A tryptophan in a loop near the N-terminus marks one end of this site on restriction endonuclease subunit S from the Terrabacteria group. From there the surface runs along a C-terminal helix bearing both hydrophobic and charged side chains. All structures and binding outcomes described here were computed, not measured.

Target sequence: MKISNWEHRKLATIATFAKGRGYSKNDLTDRGTPLILYGRLYTNYSSAIETVDTYAKPLIGSVYSKGGEVIVPASGETAEDIARASAVISKGFLLGGDLNIINPNSEIDPVFLALQLSNGYLKKELASKAQGKSVVHIHNSDLENLQIIYPSLVEQMKVSTCIRMFDHLITLHQRK

Starting 66-residue minibinder: MIKEFIKILEEKKIKDLDEFIEAAQKFMKKEFKKKDGEDSEEYFKKKKDFMISAANFYIEIMIKKQ

Co-folded model of the target and the binder:
Amino acid sequence: MKISNWEHRKLATIATFAKGRGYSKNDLTDRGTPLILYGRLYTNYSSAIETVDTYAKPLIGSVYSKGGEVIVPASGETAEDIARASAVISKGFLLGGDLNIINPNSEIDPVFLALQLSNGYLKKELASKAQGKSVVHIHNSDLENLQIIYPSLVEQMKVSTCIRMFDHLITLHQRK
Amino acid sequence: MIKEFIKILEEKKIKDLDEFIEAAQKFMKKEFKKKDGEDSEEYFKKKKDFMISAANFYIEIMIKKQ
Repeated sequence: MKISNWEHRKLATIATFAKGRGYSKNDLTDRGTPLILYGRLYTNYSSAIETVDTYAKPLIGSVYSKGGEVIVPASGETAEDIARASAVISKGFLLGGDLNIINPNSEIDPVFLALQLSNGYLKKELASKAQGKSVVHIHNSDLENLQIIYPSLVEQMKVSTCIRMFDHLITLHQRK
Repeated sequence: MIKEFIKILEEKKIKDLDEFIEAAQKFMKKEFKKKDGEDSEEYFKKKKDFMISAANFYIEIMIKKQ
């Protein structure tokens, strides 16, 4: 029997942090560069984002996805609603303002991290850090201080692959 | 339904993620049947929600262990 390989780390020690920039609903176009606005995490949530149907003409100084980061909304209506995260799978997407960006190191699968931030223990810890009365906020400093507990990368990927398969099936059957 | 799956985890003394994934997949195959006329999107969302809940519960158990 193999010894347990679950790690306990402060997120800041295994990830770097950034913020999205610019863009609003008024910038949306019918075609152009794919764009993620923070509202998507509330209105069309998924743990992994591979494609989007929102676009903009890119502006100078934009922040682009590199593939493999995790985004968390910086603002929301309630602490429990704001505690949600998505892994951005694809490279070259515009990342709008009011998005906190987590770039995990090679020990962490981005989809696994998104699931932990959106669910269970880590969701509760993240929600407890949300600040504000009318509009709650999460800053990168709140994310940096989270304690993440994780198994090996292989084990993380087994969970995330299973969840992503359902995301793909849901998308394929969306007909409106 | 998650309560029934939790009992299975305890009875089988599931101790790693491989065993957990196998147990969850077998449980869904046995217990989640698409009803006639049920929207496919809703059916897969229910399975996804179950898997997320089960994974979170398993992770919380592993965190509580030494």

The I52W/Y58R variant was predicted to be a far worse binder than the starting design, and no reliable complex emerged. In the binder's third helix, Ile52 had nestled against the target's Leu115, Asn119 and Ile163, while Tyr58 only grazed its Trp6. Tryptophan may have been too bulky for the enclosed position, although the arginine could also have contributed.

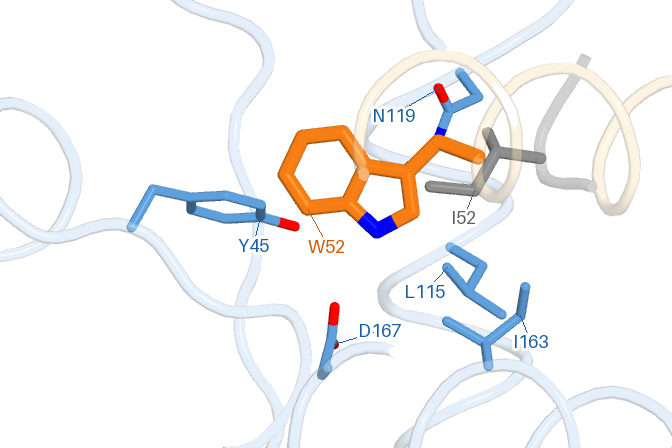
I52W near the target's Leu115, Asn119 and Ile163, with the old side chain gray, the new one orange and target residues blue. Throughout, dashed lines are the polar contacts of just the one model drawn; the text follows the consensus of the predictions, so the two can differ.

K48W/I63V greatly weakened the predicted association and left the binding mode unresolved. Lys48 had laid its chain along the target's Ile163, Phe166 and Ile170 and formed a salt bridge with Asp167, which tryptophan cannot do. Valine also shortened a side chain that had reached the target's Tyr121 and Ile149.

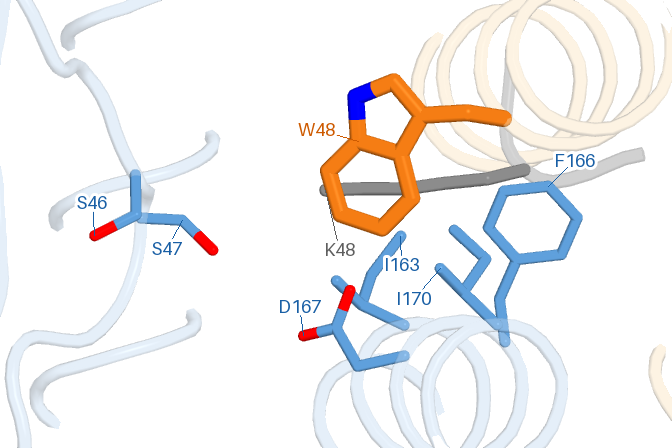
K48W beside the target's Ile163, Phe166, Asp167 and Ile170.

With F44N/I52K, the binder became weaker in the model and had no dependable placement. Phe44 had covered the target's Leu169 and His173, and Ile52 had met its Leu115 and Ile163. Both changes put polar groups against largely nonpolar surfaces, probably at a cost in desolvation.

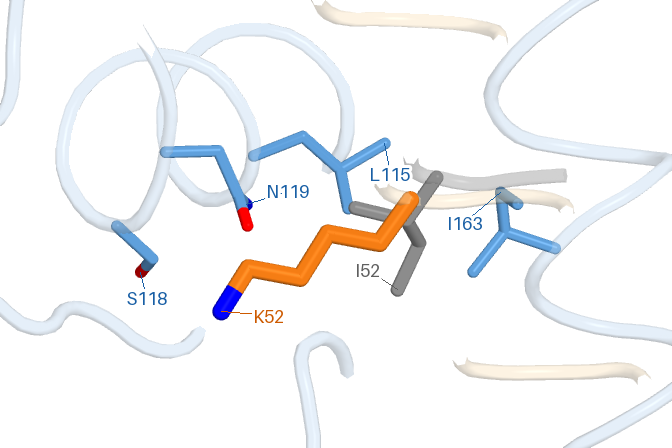
I52K, laid onto the earlier design's pose, near the target's Leu115, Asn119 and Ile163.

In simulations, K48F/E60Q was predicted to bind far less favorably, without a convincing pose. Phenylalanine again removed the charge that paired with the target's Asp167. Glutamine could in principle preserve Glu60's hydrogen bond to the backbone of target Tyr121, so suspicion fell mainly on position 48.

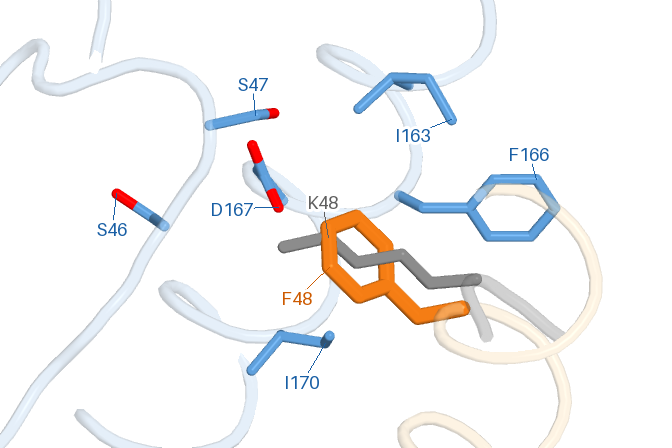
K48F beside the target's Ile163, Phe166, Asp167 and Ile170.

The computed result of K15T was much improved binding, and this variant became the current lead. Lys15, in a binder loop, had touched the target's Met1, whereas threonine made no lasting contact. In the second helix, Leu17 exchanged the target's Val159 for Lys158, and Ile21 gained Cys162. The loop change may have let that helix settle differently, but these small shifts did not explain so large a gain.

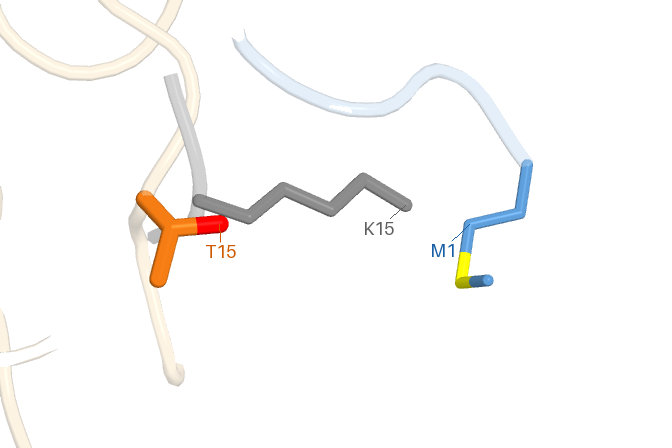
K15T near the target's Met1.

The K47V/E60I variant was predicted to be a far worse binder than the current lead and could not be placed with confidence. Lys47 had rested on the target's Phe166, while Glu60 now only brushed Gly120 and Tyr121. Valine has less reach than lysine, and both new β-branched residues may have suited the helix less well.

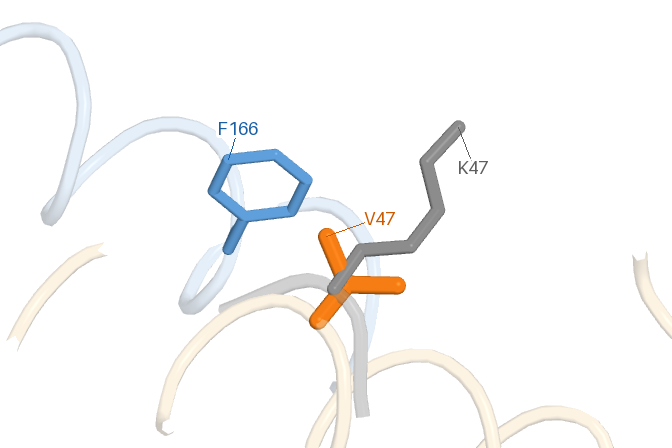
K47V beside the target's Phe166.

Relative to the current lead, K48Y/Q66R sharply weakened the modelled association, leaving no trustworthy complex. Tyrosine removed the salt bridge to target Asp167, and arginine replaced the terminal glutamine that lay against target Trp6. Each aromatic at position 48 had come with a second change, but their shared outcome suggested that lysine's flexible chain and charged tip mattered.

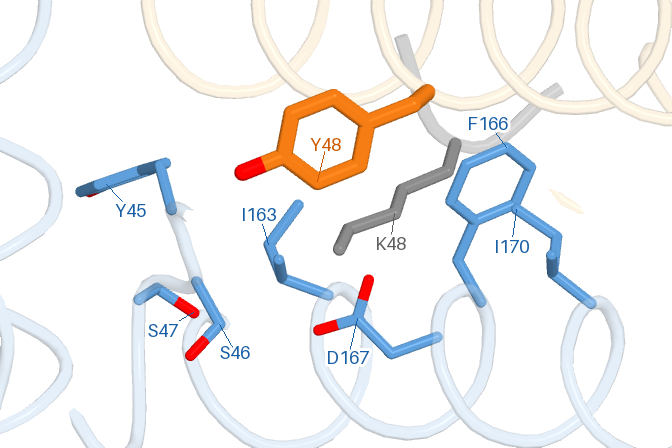
K48Y beside the target's Ile163, Phe166, Asp167 and Ile170.

Introducing L17N/K47F gave a much weaker predicted binder with no well-defined pose. Leu17 had lain against the target's Glu155 and Lys158, whose aliphatic stems probably offered little to a short amide. At position 47, a rigid ring may have fitted against target Phe166 less easily than lysine did.

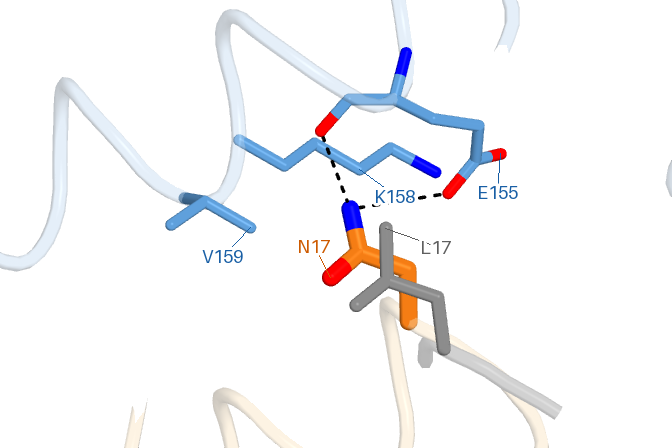
L17N near the target's Glu155, Lys158 and Val159.

In simulations, L17P/F44L was predicted to bind more favorably, and both changes were carried forward. Pro17 kept the contacts with target Glu155 and Lys158, and it sat at the start of the second helix, where proline is often well accommodated. Leu44 retained the target's Leu169 and Ile170 but gave up His173. Nearby, the binder's Asp18 added packing against Lys158, while Lys48 lost touch with Ile163. The benefit could not be assigned to either change alone.

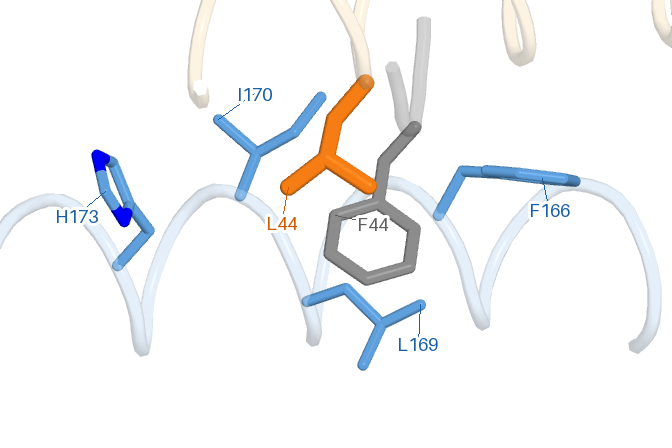
F44L among the target's Phe166, Leu169, Ile170 and His173.

S40I/E41S left predicted binding essentially unaffected and was not retained. Isoleucine touched the target's His173, as serine had. Ser41 lost glutamate's hydrogen bond to target Gln174 and most of its packing, and Lys45 slipped off Ile170. These peripheral contacts were apparently dispensable, unless the isoleucine compensated.

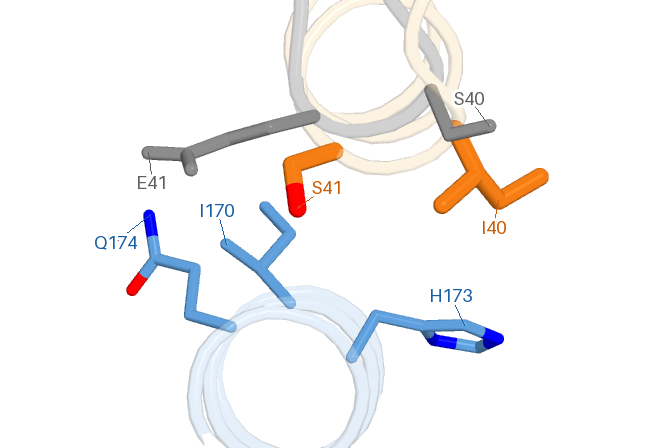
S40I/E41S near the target's Ile170, His173 and Gln174.

The M62F variant was predicted to be a far worse binder, with no credible docked arrangement. Met62 had packed against the target's Trp6. Since this change stood alone, the penalty belonged to position 62, where flexible methionine presumably fitted around the indole in a way that phenylalanine could not.

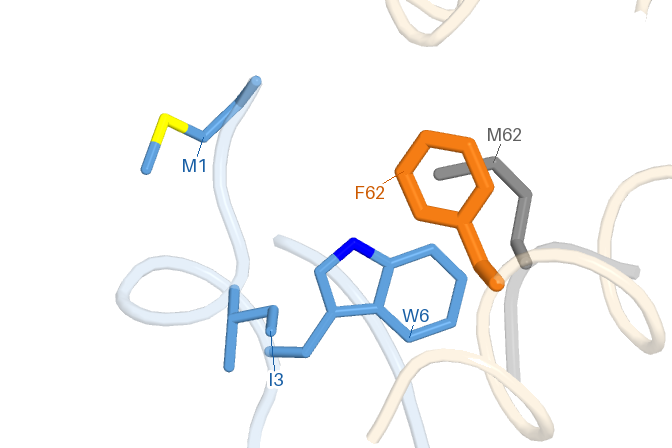
M62F near the target's Met1, Ile3 and Trp6.

M51F/Q66N weakened the computed association relative to the current lead. Phe51 kept methionine's contacts with the target's Cys162 and Phe166 and added Ile163. The shorter Asn66, however, lost the hydrogen bond to the backbone of target Trp6 and scarcely reached that residue. The binder's Ile63 also left Trp6 as Tyr58 moved onto it, Pro17 lost target Lys158, and Asp16 approached the like-charged target Glu155. These losses may have outweighed the added packing.

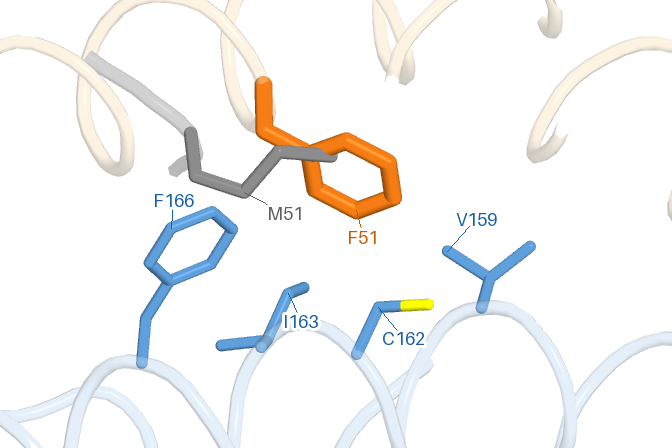
M51F among the target's Val159, Cys162, Ile163 and Phe166.

With I59P/E60K, the binder was expected to be far weaker, and its position on the target became uncertain. Ile59 had filled a patch formed by the target's Trp6, Phe112, Leu115 and Gln116, and Glu60 had hydrogen-bonded to Asn119. Proline within the third helix probably distorted the backbone as well as reducing the packing, while lysine reversed the neighboring charge.

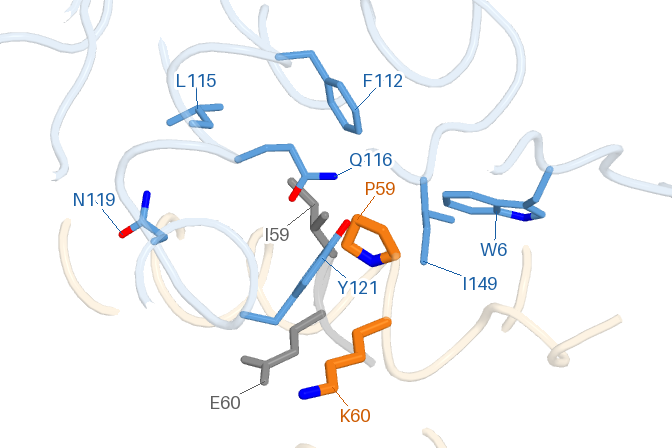
I59P/E60K near the target's Trp6, Phe112, Leu115, Gln116 and Asn119.

In simulations, P17L/D18R was predicted to bind much less favorably and gave no reliable structure. Leucine at position 17 had been compatible with binding in earlier models, which pointed toward the arginine. It replaced Asp18's salt bridge to target Lys158 with a potentially repulsive pair of positive charges.

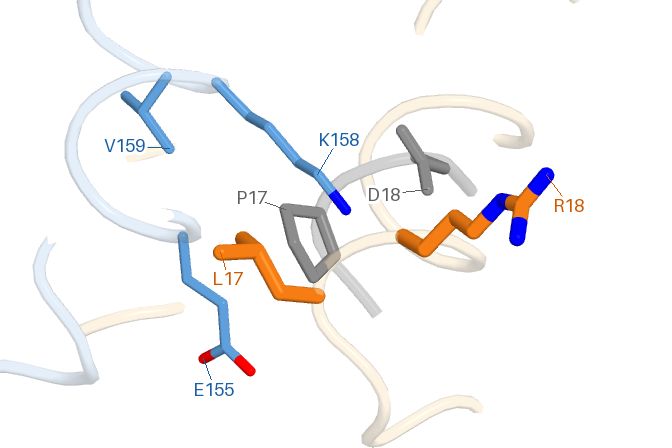
P17L/D18R near the target's Glu155, Lys158 and Val159.

For E41A/M51F, the prediction was improved binding, and the variant became the current lead. Ala41 still touched target Gln174, though without a hydrogen bond, and Phe51 again spanned Cys162, Ile163 and Phe166. At the binder's far end, Glu60 bonded to the backbone of target Tyr121, Gln66 to that of Ser4, and Lys65 reached Ile3, while Ile59 lost Gln116. Fuller hydrophobic packing and alanine's preference for helices could both have helped.

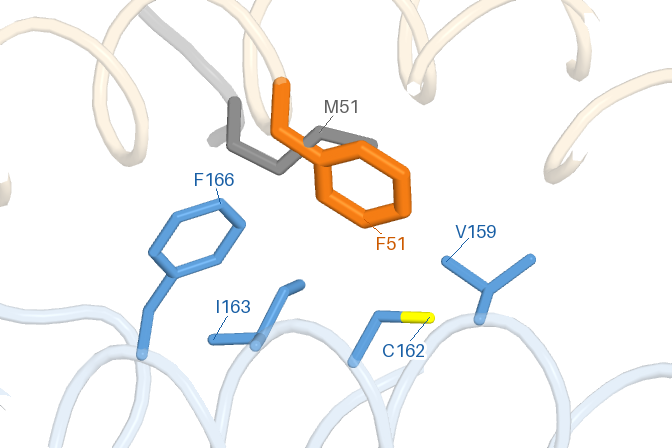
M51F beside the target's Cys162, Ile163 and Phe166.

The A41R/Q66N variant was a worse predicted binder than the current lead. Arg41 extended across the target's His173, Gln174 and Arg175, adding contact but bringing positive charges together. Asn66 still touched target Trp6 but lost the backbone hydrogen bonds to it and Ser4. The binder's Lys65 left Ile3, and Asp16 again neared target Glu155. Both variants containing Asn66 had lost ground, suggesting that glutamine's extra length was useful.

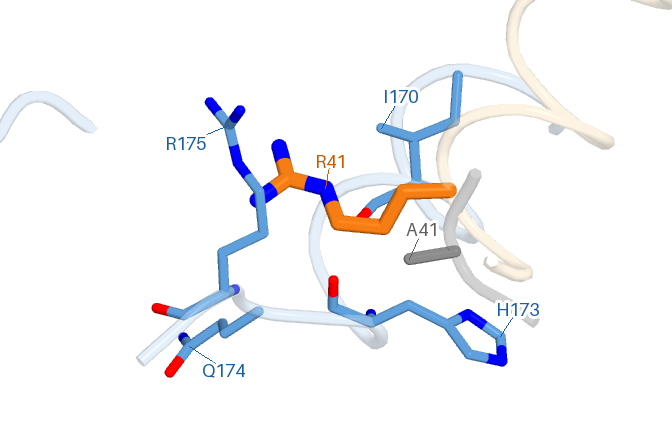
A41R near the target's His173, Gln174 and Arg175.

The best design overall therefore combined K15T/L17P/E41A/F44L/M51F. It had a confidently modelled interface and was predicted to bind far better than the starting design.

Final sequence: MIKEFIKILEEKKITDPDEFIEAAQKFMKKEFKKKDGEDSAEYLKKKKDFFISAANFYIEIMIKKQ

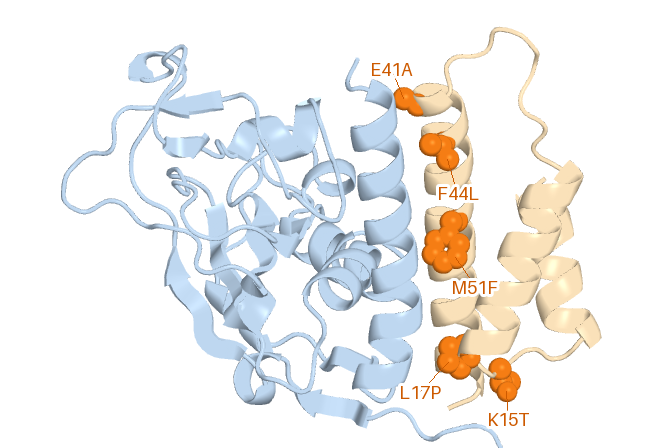
The final complex, with the target pale blue, the binder pale orange and side chains that differ from the start shown as orange spheres.

The predictions favored a hydrophobic binder face along the target's C-terminal helix, with Ile21, Met28, Leu44, Phe51 and Ile52 covering the target's Cys162, Ile163, Phe166, Leu169 and Ile170. Complementary charges flanked this packing, binder Asp18 pairing with target Lys158 and binder Lys48 with target Asp167, while Lys47 lay on Phe166. Around the target's Trp6, the models preferred aliphatic Ile59 and Ile63, flexible Met62, and a Gln66 long enough to reach the backbone. At the edges, threonine was favored at binder position 15, proline suited 17, and a small residue sufficed at 41.

The clearest change to avoid was phenylalanine at 62. Paired changes also argued, less directly, against aromatics at 48, tryptophan or lysine at 52, asparagine at 44 or 66, a positive charge at 18, and proline within the third helix.